# Side-chain choices in a minibinder against a tail assembly chaperone

The target is a bacterial tail assembly chaperone.

Target sequence: MNFKINFQKAKRNYMVLTFDDEREKDGKIEEYERKIYVGMPKKRIFTALMDIQEVVNKRNEAESEREKNEADRETIDELYELTAQILSNNLKGEKITVDWVDDQFTIEEIKEFLTQYAKFTKGEASNPN

Starting binder: NEDEDESEKSELQQLAELAFALIAILLYRASGGDERELKRKVRDFRRNAAKSLRGPDKNLTVDSVIAEWNAL

Folding the sequences together gives this model.
């Protein structure tokens, strides 16, 4: 296989996620393996992270249960939006929508994803797994 | 579906901590690991937060950024 060295170099520059998804091909629905190659963070992600910190600060300053609940819902929405933004920074230039993320991720899976993304960003994720 | 129990509350707390950790990691990386540059980056980040009338995050310090980097 002439491509092994190039494949290893590409993996070091990207965090790869694999999903079971569906598509229509030849008039039929088929299952297929979708891979998203997420690149290193861009400066725009700082804005998204600041927005989350703002909602967390709003939660900390909230005085009523209604305000706390609203901030919690907003935090969840912002985390799903952040995940879509991170995934949309990918090799193929595919737009990943919040609706798709909502269908593919639980909150616990967003936590695991963001943990691995932080490690990838730190530079320890030259990990072949 | 796992969204209705004590795990959900714990998940939100952990997610907030992850967002803070991501900010710390990005600031540390932008500094190149140099403490003088990190001090400048943290100062500039906090100044921008003050301009937005949100106020700076009390917990975002040079020490806390280094701690987050080392913990991850």
């Amino acid at each position: 296989m002439n491509f092994k060295i190039n494949f290893q170099k590409a993996k070091r520059n990207y965090m790869v996620l694999t999903f079971d998804d569906e598509r229509e091909k030849d008039g039929k629905i088929e299952e297929y393996e979708r891979k998203i190659y997420v690149g290193m963070p861009k400066k725009r992600i700082f804005t998204a992270l600041m927005d989350i910190q703002e909602v967390v600060n709003k939660r900390n300053e909230a005085e009523s249960e209604r305000e706390k609940n609203e901030a919690d819902r907003e935090t969840i929405d912002e985390l799903y939006e952040l995940t879509a933004q991170i995934l949309s920074n990918n090799l193929k230039g595919e737009k990943i929508t919040v609706d798709w993320v909502d269908d593919q991720f639980t909150i616990e899976e967003i936590k695991e994803f963001l943990t691995q993304y932080a490690k990838f960003t730190k530079g320890e994720a030259s990990n072949p797994n | 579906n796992e969204d209705e129990d004590e795990s959900e509350k714990s998940e939100l707390q952990q997610l907030a901590e992850l967002a803070f950790a991501l900010i710390a990691i990005l600031l540390y990386r932008a500094s190149g690991g140099d403490e003088r540059e990190l001090k400048r980056k943290v100062r500039d980040f906090r100044r921008n937060a003050a301009k937005s009338l949100r106020g700076p995050d009390k917990n975002l310090t040079v020490d806390s950024v280094i701690a987050e980097w080392n913990a991850l």

All structures and binding outcomes here are computed predictions, not measurements.

## 1. Binder position 12

With tyrosine in place of Leu12, predicted affinity is about unchanged. Both side chains rest against the target's Asp72 and Ile76, so the site appears to accept a ring without rewarding it. Leucine stays.

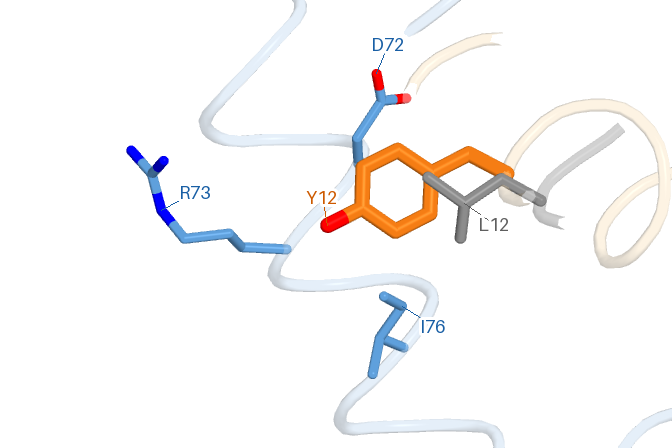
Tyrosine (orange) in place of the binder's Leu12 (gray), with target residues Asp72, Arg73 and Ile76 in blue. Each close-up shows one of several predicted models, with close polar atoms joined by dashes; only those that persist from model to model count as bonds in the text.

## 2. Binder position 45

Methionine in place of Phe45 makes little difference to predicted binding and is not kept. It covers the same target residues, Phe46 and Met50, suggesting that a flexible hydrophobic chain can stand in for the ring.

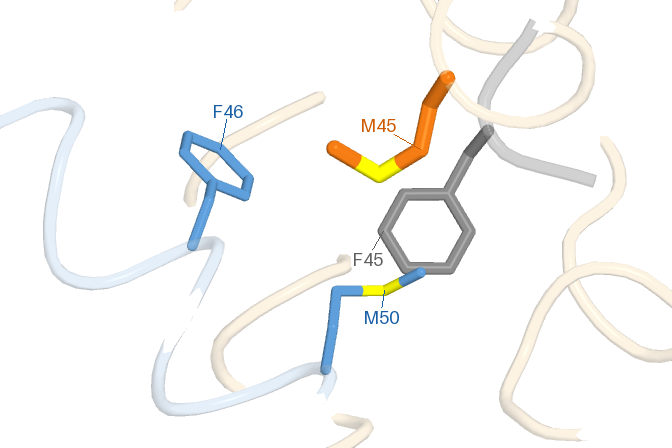
Methionine in place of Phe45, beside target Phe46 and Met50.

## 3. Binder position 26

Glutamate in place of Leu26 gives a poorer predicted binder, with no reliable placement on the target. The leucine, in the first helix, lies against target Pro41 and Phe46, a nonpolar patch where burying a carboxylate is probably costly.

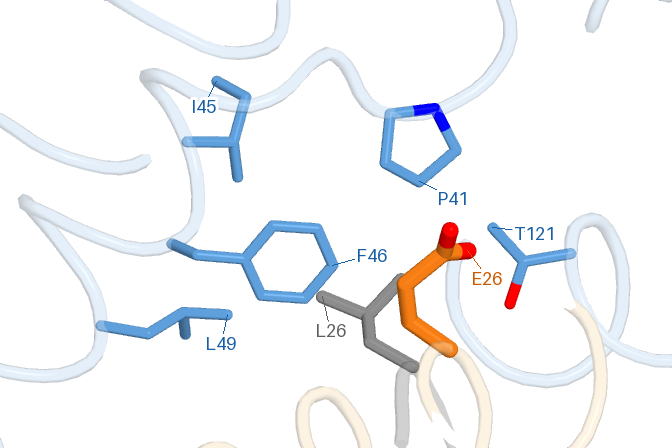
Glutamate in place of Leu26, with target Pro41, Ile45 and Phe46.

## 4. Binder position 72

With aspartate in place of Leu72, predicted affinity falls and the binding geometry becomes uncertain. This terminal leucine touches target Ala118 and Lys119. A short, charged side chain likely cannot replace that nonpolar contact, even with a lysine nearby.

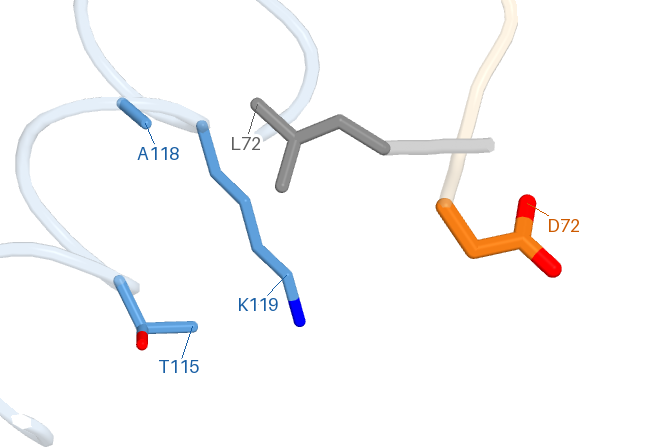
Aspartate in place of Leu72, near target Thr115, Ala118 and Lys119.

## 5. Binder positions 22 and 26

This variant has phenylalanine in place of Leu22 and proline in place of Leu26, and predicted binding is weaker. No dependable complex emerges. Leu22 normally sits among target Leu49, Tyr117 and Ala118, where a ring might crowd, while proline could distort the helix facing target Pro41 and Phe46. Either mutation could be responsible.

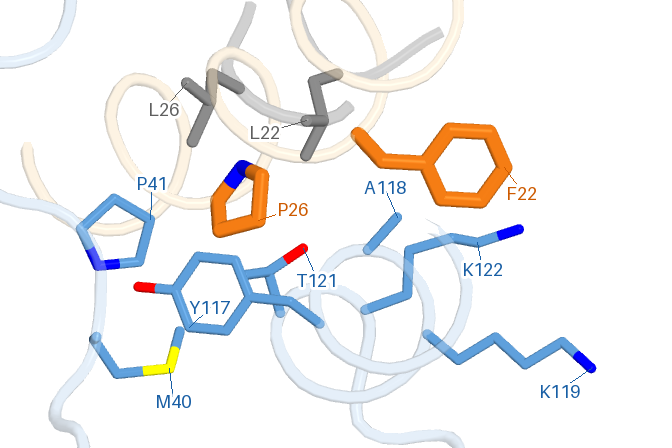
Phenylalanine in place of Leu22 and proline in place of Leu26, with target Pro41, Tyr117 and Ala118.

## 6. Binder positions 16 and 22

With tyrosine in place of Ala16 and glycine in place of Leu22, the modelled interface deteriorates and the binder's position is unclear. Tyrosine may be too large beside target Val56, while glycine removes Leu22's hydrophobic side chain and tends to loosen helices. Their effects cannot be separated.

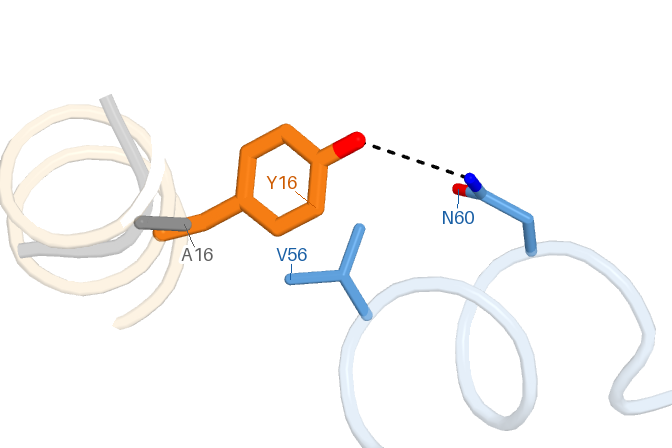
Tyrosine in place of Ala16, beside target Val56 and Asn60.

## 7. Binder position 72

Methionine in place of Leu72 leaves predicted affinity roughly level. It preserves the contacts with target Ala118 and Lys119, consistent with a preference for nonpolar side chains here. The starting binder remains the parent sequence.

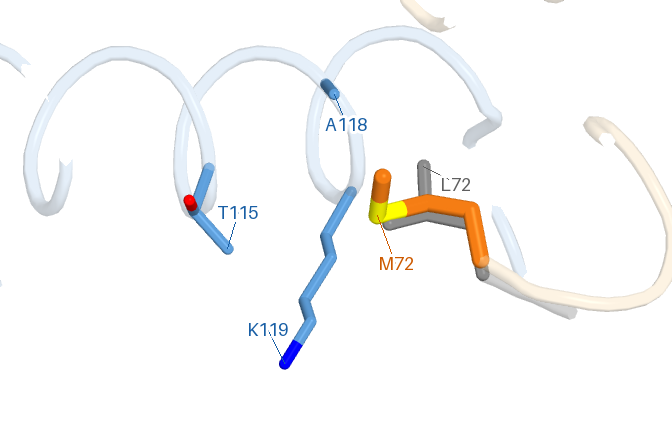
Methionine in place of Leu72, near target Thr115, Ala118 and Lys119.

## 8. Binder positions 57 and 72

Combining methionine in place of Asp57 with phenylalanine in place of Leu72 produces a far better predicted binder. In the binder's loop, Asp57 only grazes target Gln53, whereas methionine settles against it. Phe72 keeps the contact with target Ala118 but loses Lys119.

Added nonpolar surface at either site could explain the gain, and neither mutation is tested alone. Both enter the parent sequence.

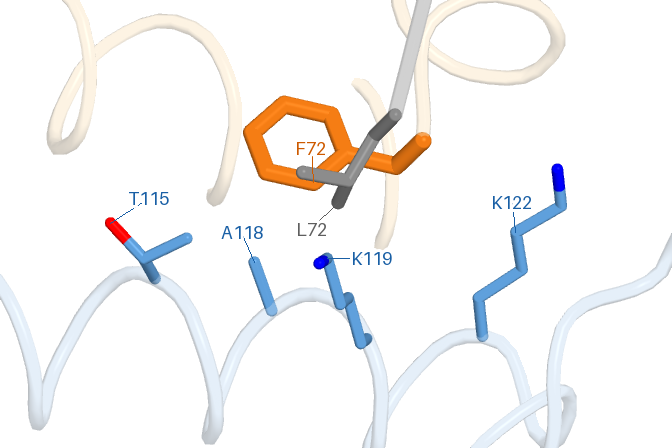
Phenylalanine in place of Leu72, with target Thr115, Ala118, Lys119 and Lys122.

## 9. Binder positions 12 and 23

With methionine in place of Leu12 and leucine in place of Ile23, predicted affinity rises. Met12 retains target Asp72 and Ile76 and also reaches Thr75. Leu23 touches target Phe46 and Gln53 as well as Leu49, the isoleucine's partner in the parent sequence. The new shapes seem to fit the target helices more closely, and the pair is carried forward.

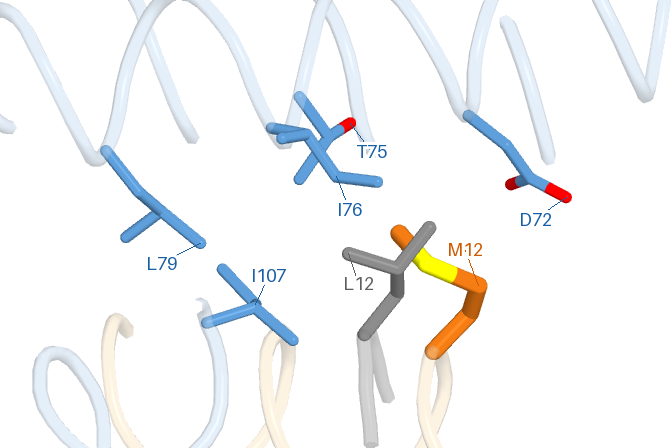
Methionine in place of Leu12, with target Asp72, Thr75 and Ile76.

## 10. Binder position 15

Lysine in place of Leu15 makes predicted binding much weaker. It keeps leucine's contacts with target Leu79, Ile107 and Lys111 and even adds a salt bridge to Glu108. That probably fails to repay the cost of putting a charge among hydrophobic residues. The binder's Gln14 and Arg29 also lose their hydrogen bonds to the target.

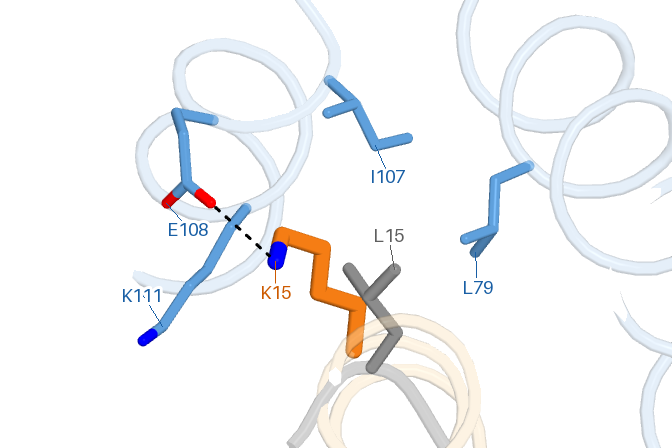
Lysine in place of Leu15, among target Leu79, Ile107, Glu108 and Lys111.

## 11. Binder position 14

Histidine in place of Gln14 yields a poorer predicted binder. Glutamine hydrogen-bonds to target Lys111, while histidine finds no lasting partner. The flexible amide presumably offers an acceptor where the ring cannot.

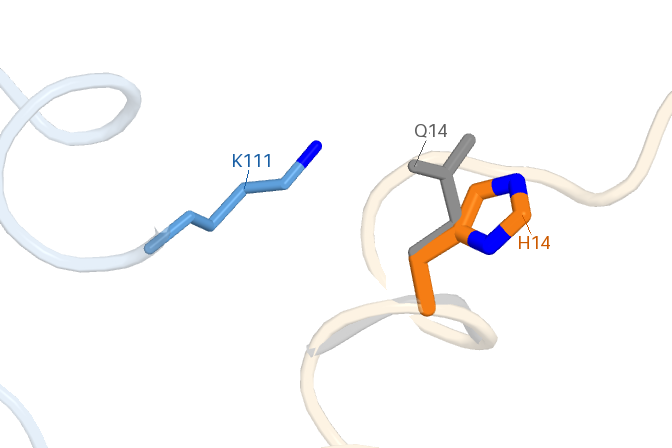
Histidine in place of Gln14, with target Lys111.

## 12. Binder positions 24 and 53

With leucine in place of Ala24 and glycine in place of Leu53, predicted binding is about the same. Neither residue at position 24 steadily engages the target. Glycine gives up Leu53's contact with target Glu54 and a backbone hydrogen bond to target Asn57, so these may be dispensable, or the mutations may offset each other. The pair is not kept.

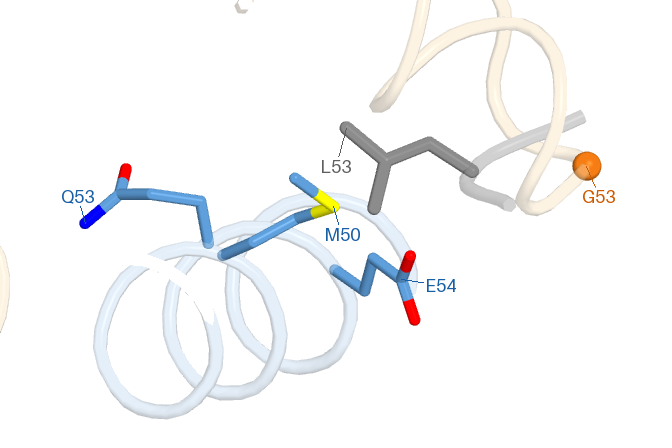
Glycine in place of Leu53, near target Met50, Gln53 and Glu54.

## 13. Binder position 18

Put glutamine in place of Leu18 and predicted affinity falls sharply. Leucine nestles against target Lys111, Leu114 and Thr115, whereas glutamine offers only a hydrogen bond to Thr115. That bond appears to be a poor exchange for hydrophobic packing.

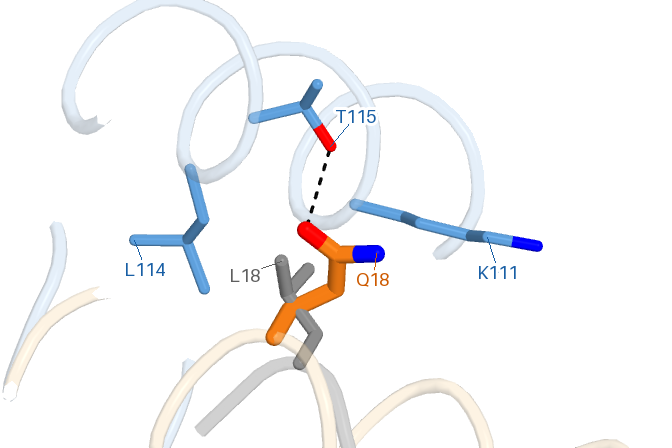
Glutamine in place of Leu18, beside target Lys111, Leu114 and Thr115.

## 14. Binder positions 25 and 49

Aspartate in place of Ile25, together with methionine in place of Ala49, gives a far poorer predicted binder that cannot be placed with confidence. In the parent sequence, Ile25 leans on target Lys122 and Ala49 on target Met50. Aspartate sacrifices nonpolar surface and suits helices poorly, while methionine may overfill the alanine's space. Either or both could matter.

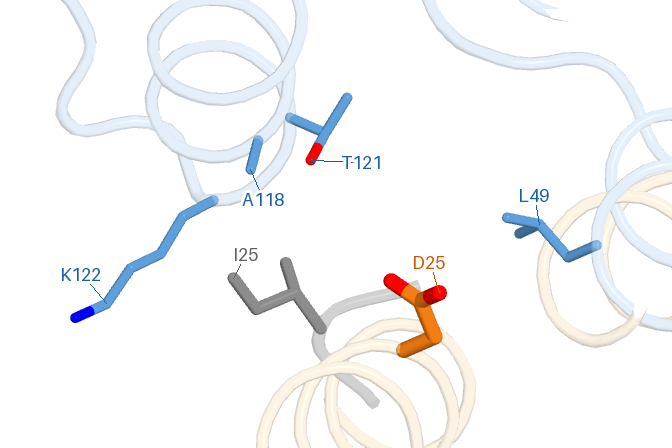
Aspartate in place of Ile25, overlaid on the parent sequence's pose, with target Leu49, Ala118, Thr121 and Lys122.

## 15. Binder positions 20 and 26

With histidine in place of Phe20 and methionine in place of Leu26, the modelled interface deteriorates markedly. Position 20 only brushes target Gln53 either way. Met26 retains target Pro41, Ile45 and Phe46 but loses Thr121, and other contacts shift along the helix. These modest changes do not clearly explain so large a drop or single out either mutation.

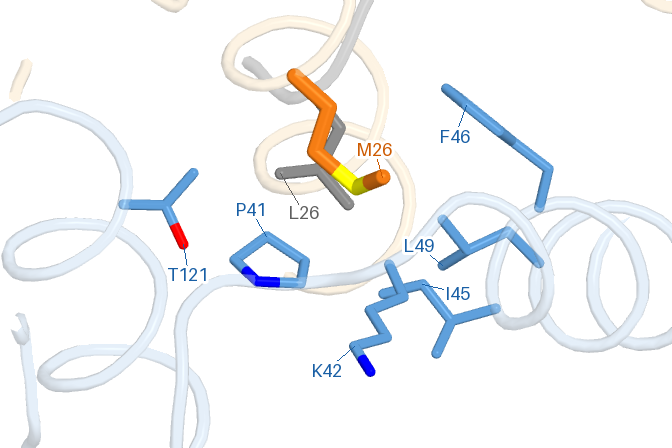
Methionine in place of Leu26, with target Pro41, Ile45, Phe46 and Thr121.

## 16. Binder position 48

Alanine in place of Asn48 makes predicted binding stronger and joins the parent sequence. Both residues touch target Met50, so the contacts offer no explanation. Alanine's greater helix propensity may steady the binder's second helix.

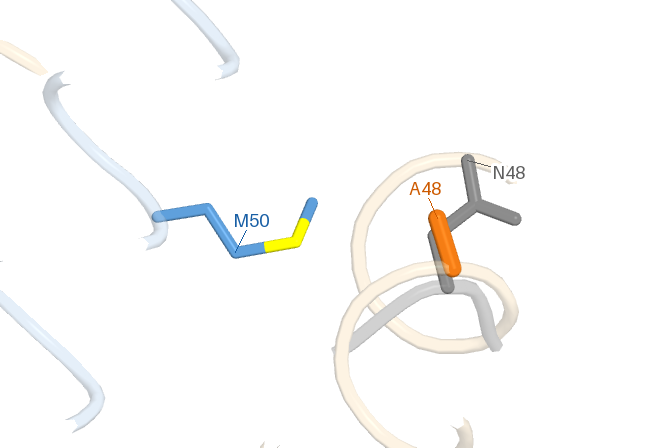
Alanine in place of Asn48, beside target Met50.

## 17. Binder position 14

With tyrosine in place of Gln14, predicted affinity falls. The ring lies against target Lys111 but, like histidine, lacks glutamine's hydrogen bond, which points to that bond being useful. The decline comes despite new contacts from the binder's Arg54, including a salt bridge to target Asp51.

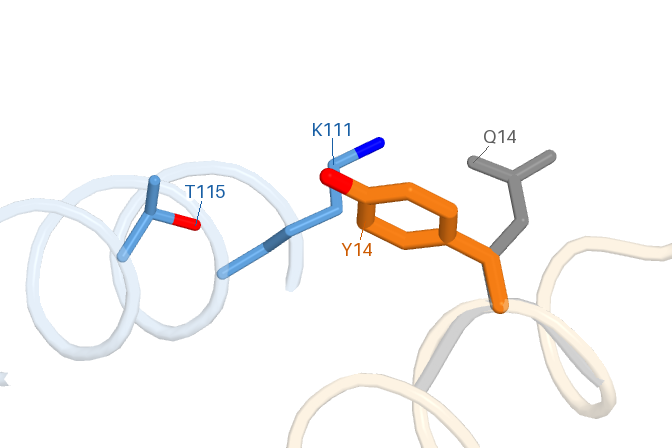
Tyrosine in place of Gln14, with target Lys111 and Thr115.

## 18. Binder position 53

With glycine in place of Leu53, this time alone, the modelled interface improves and the mutation is kept. Position 53 largely lets go of target Glu54, while neighbouring Arg54 gains contacts with target Met50 and Glu54 and a salt bridge to Asp51.

Glycine may free the loop to position the arginine, although the same contacts appear in variant 17 without a net benefit. The neutral result in variant 12, which carries Leu24 and Asn48, suggests that the effect depends on the rest of the binder.

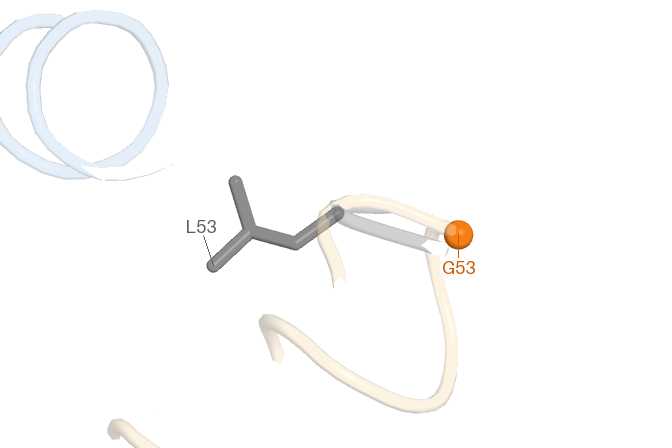
Glycine in place of Leu53, with the earlier binder overlaid on the variant's pose and no target residue near enough to draw.

## What the predictions favor

Variant 18 is the best design overall and a far better predicted binder than the start. It carries the new residues Met12, Leu23, Ala48, Gly53, Met57 and Phe72.

Final binder: NEDEDESEKSEMQQLAELAFALLAILLYRASGGDERELKRKVRDFRRAAAKSGRGPMKNLTVDSVIAEWNAF

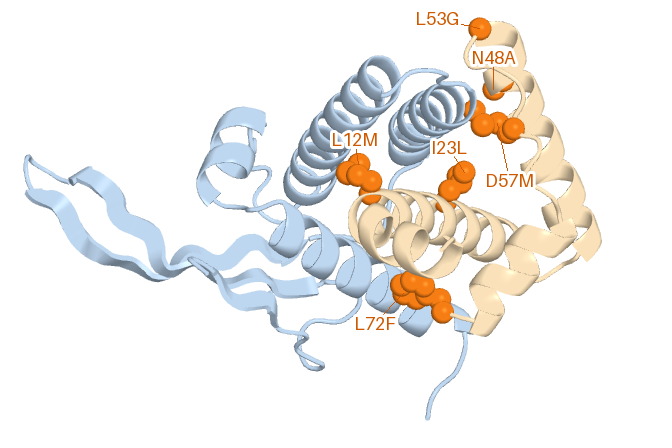
The final complex, with the target pale blue, the binder pale orange and side chains that differ from the start as orange spheres.

The predictions favor a hydrophobic face on the binder's first helix. Leu15 and Leu18 cover the target around Leu79, Ile107 and Leu114, while Leu22, Leu23 and Leu26 cover the patch around target Phe46, Leu49 and Tyr117. Met12 and Ile25 extend this face. On the second helix, position 45 accepts phenylalanine or methionine, and alanine is preferred to asparagine at 48.

Around that core, the models favor glutamine at binder position 14 for its bond to target Lys111, and glycine at 53 beside an Arg54 that pairs with target Asp51. The binder's Arg29 and Trp69 add hydrogen bonds, though neither is varied. Position 72 suits a nonpolar side chain. Met57 with Phe72, like Met12 with Leu23, is supported only as a pair.

The predictions argue against lysine at binder position 15, glutamine at 18, acidic residues at 26 or 72, and rings at 14. Paired mutations that disturb Leu22, Ile25 or Leu26 also fare poorly. Above all, they favor keeping the core nonpolar, even where a polar replacement offers a new hydrogen bond or salt bridge.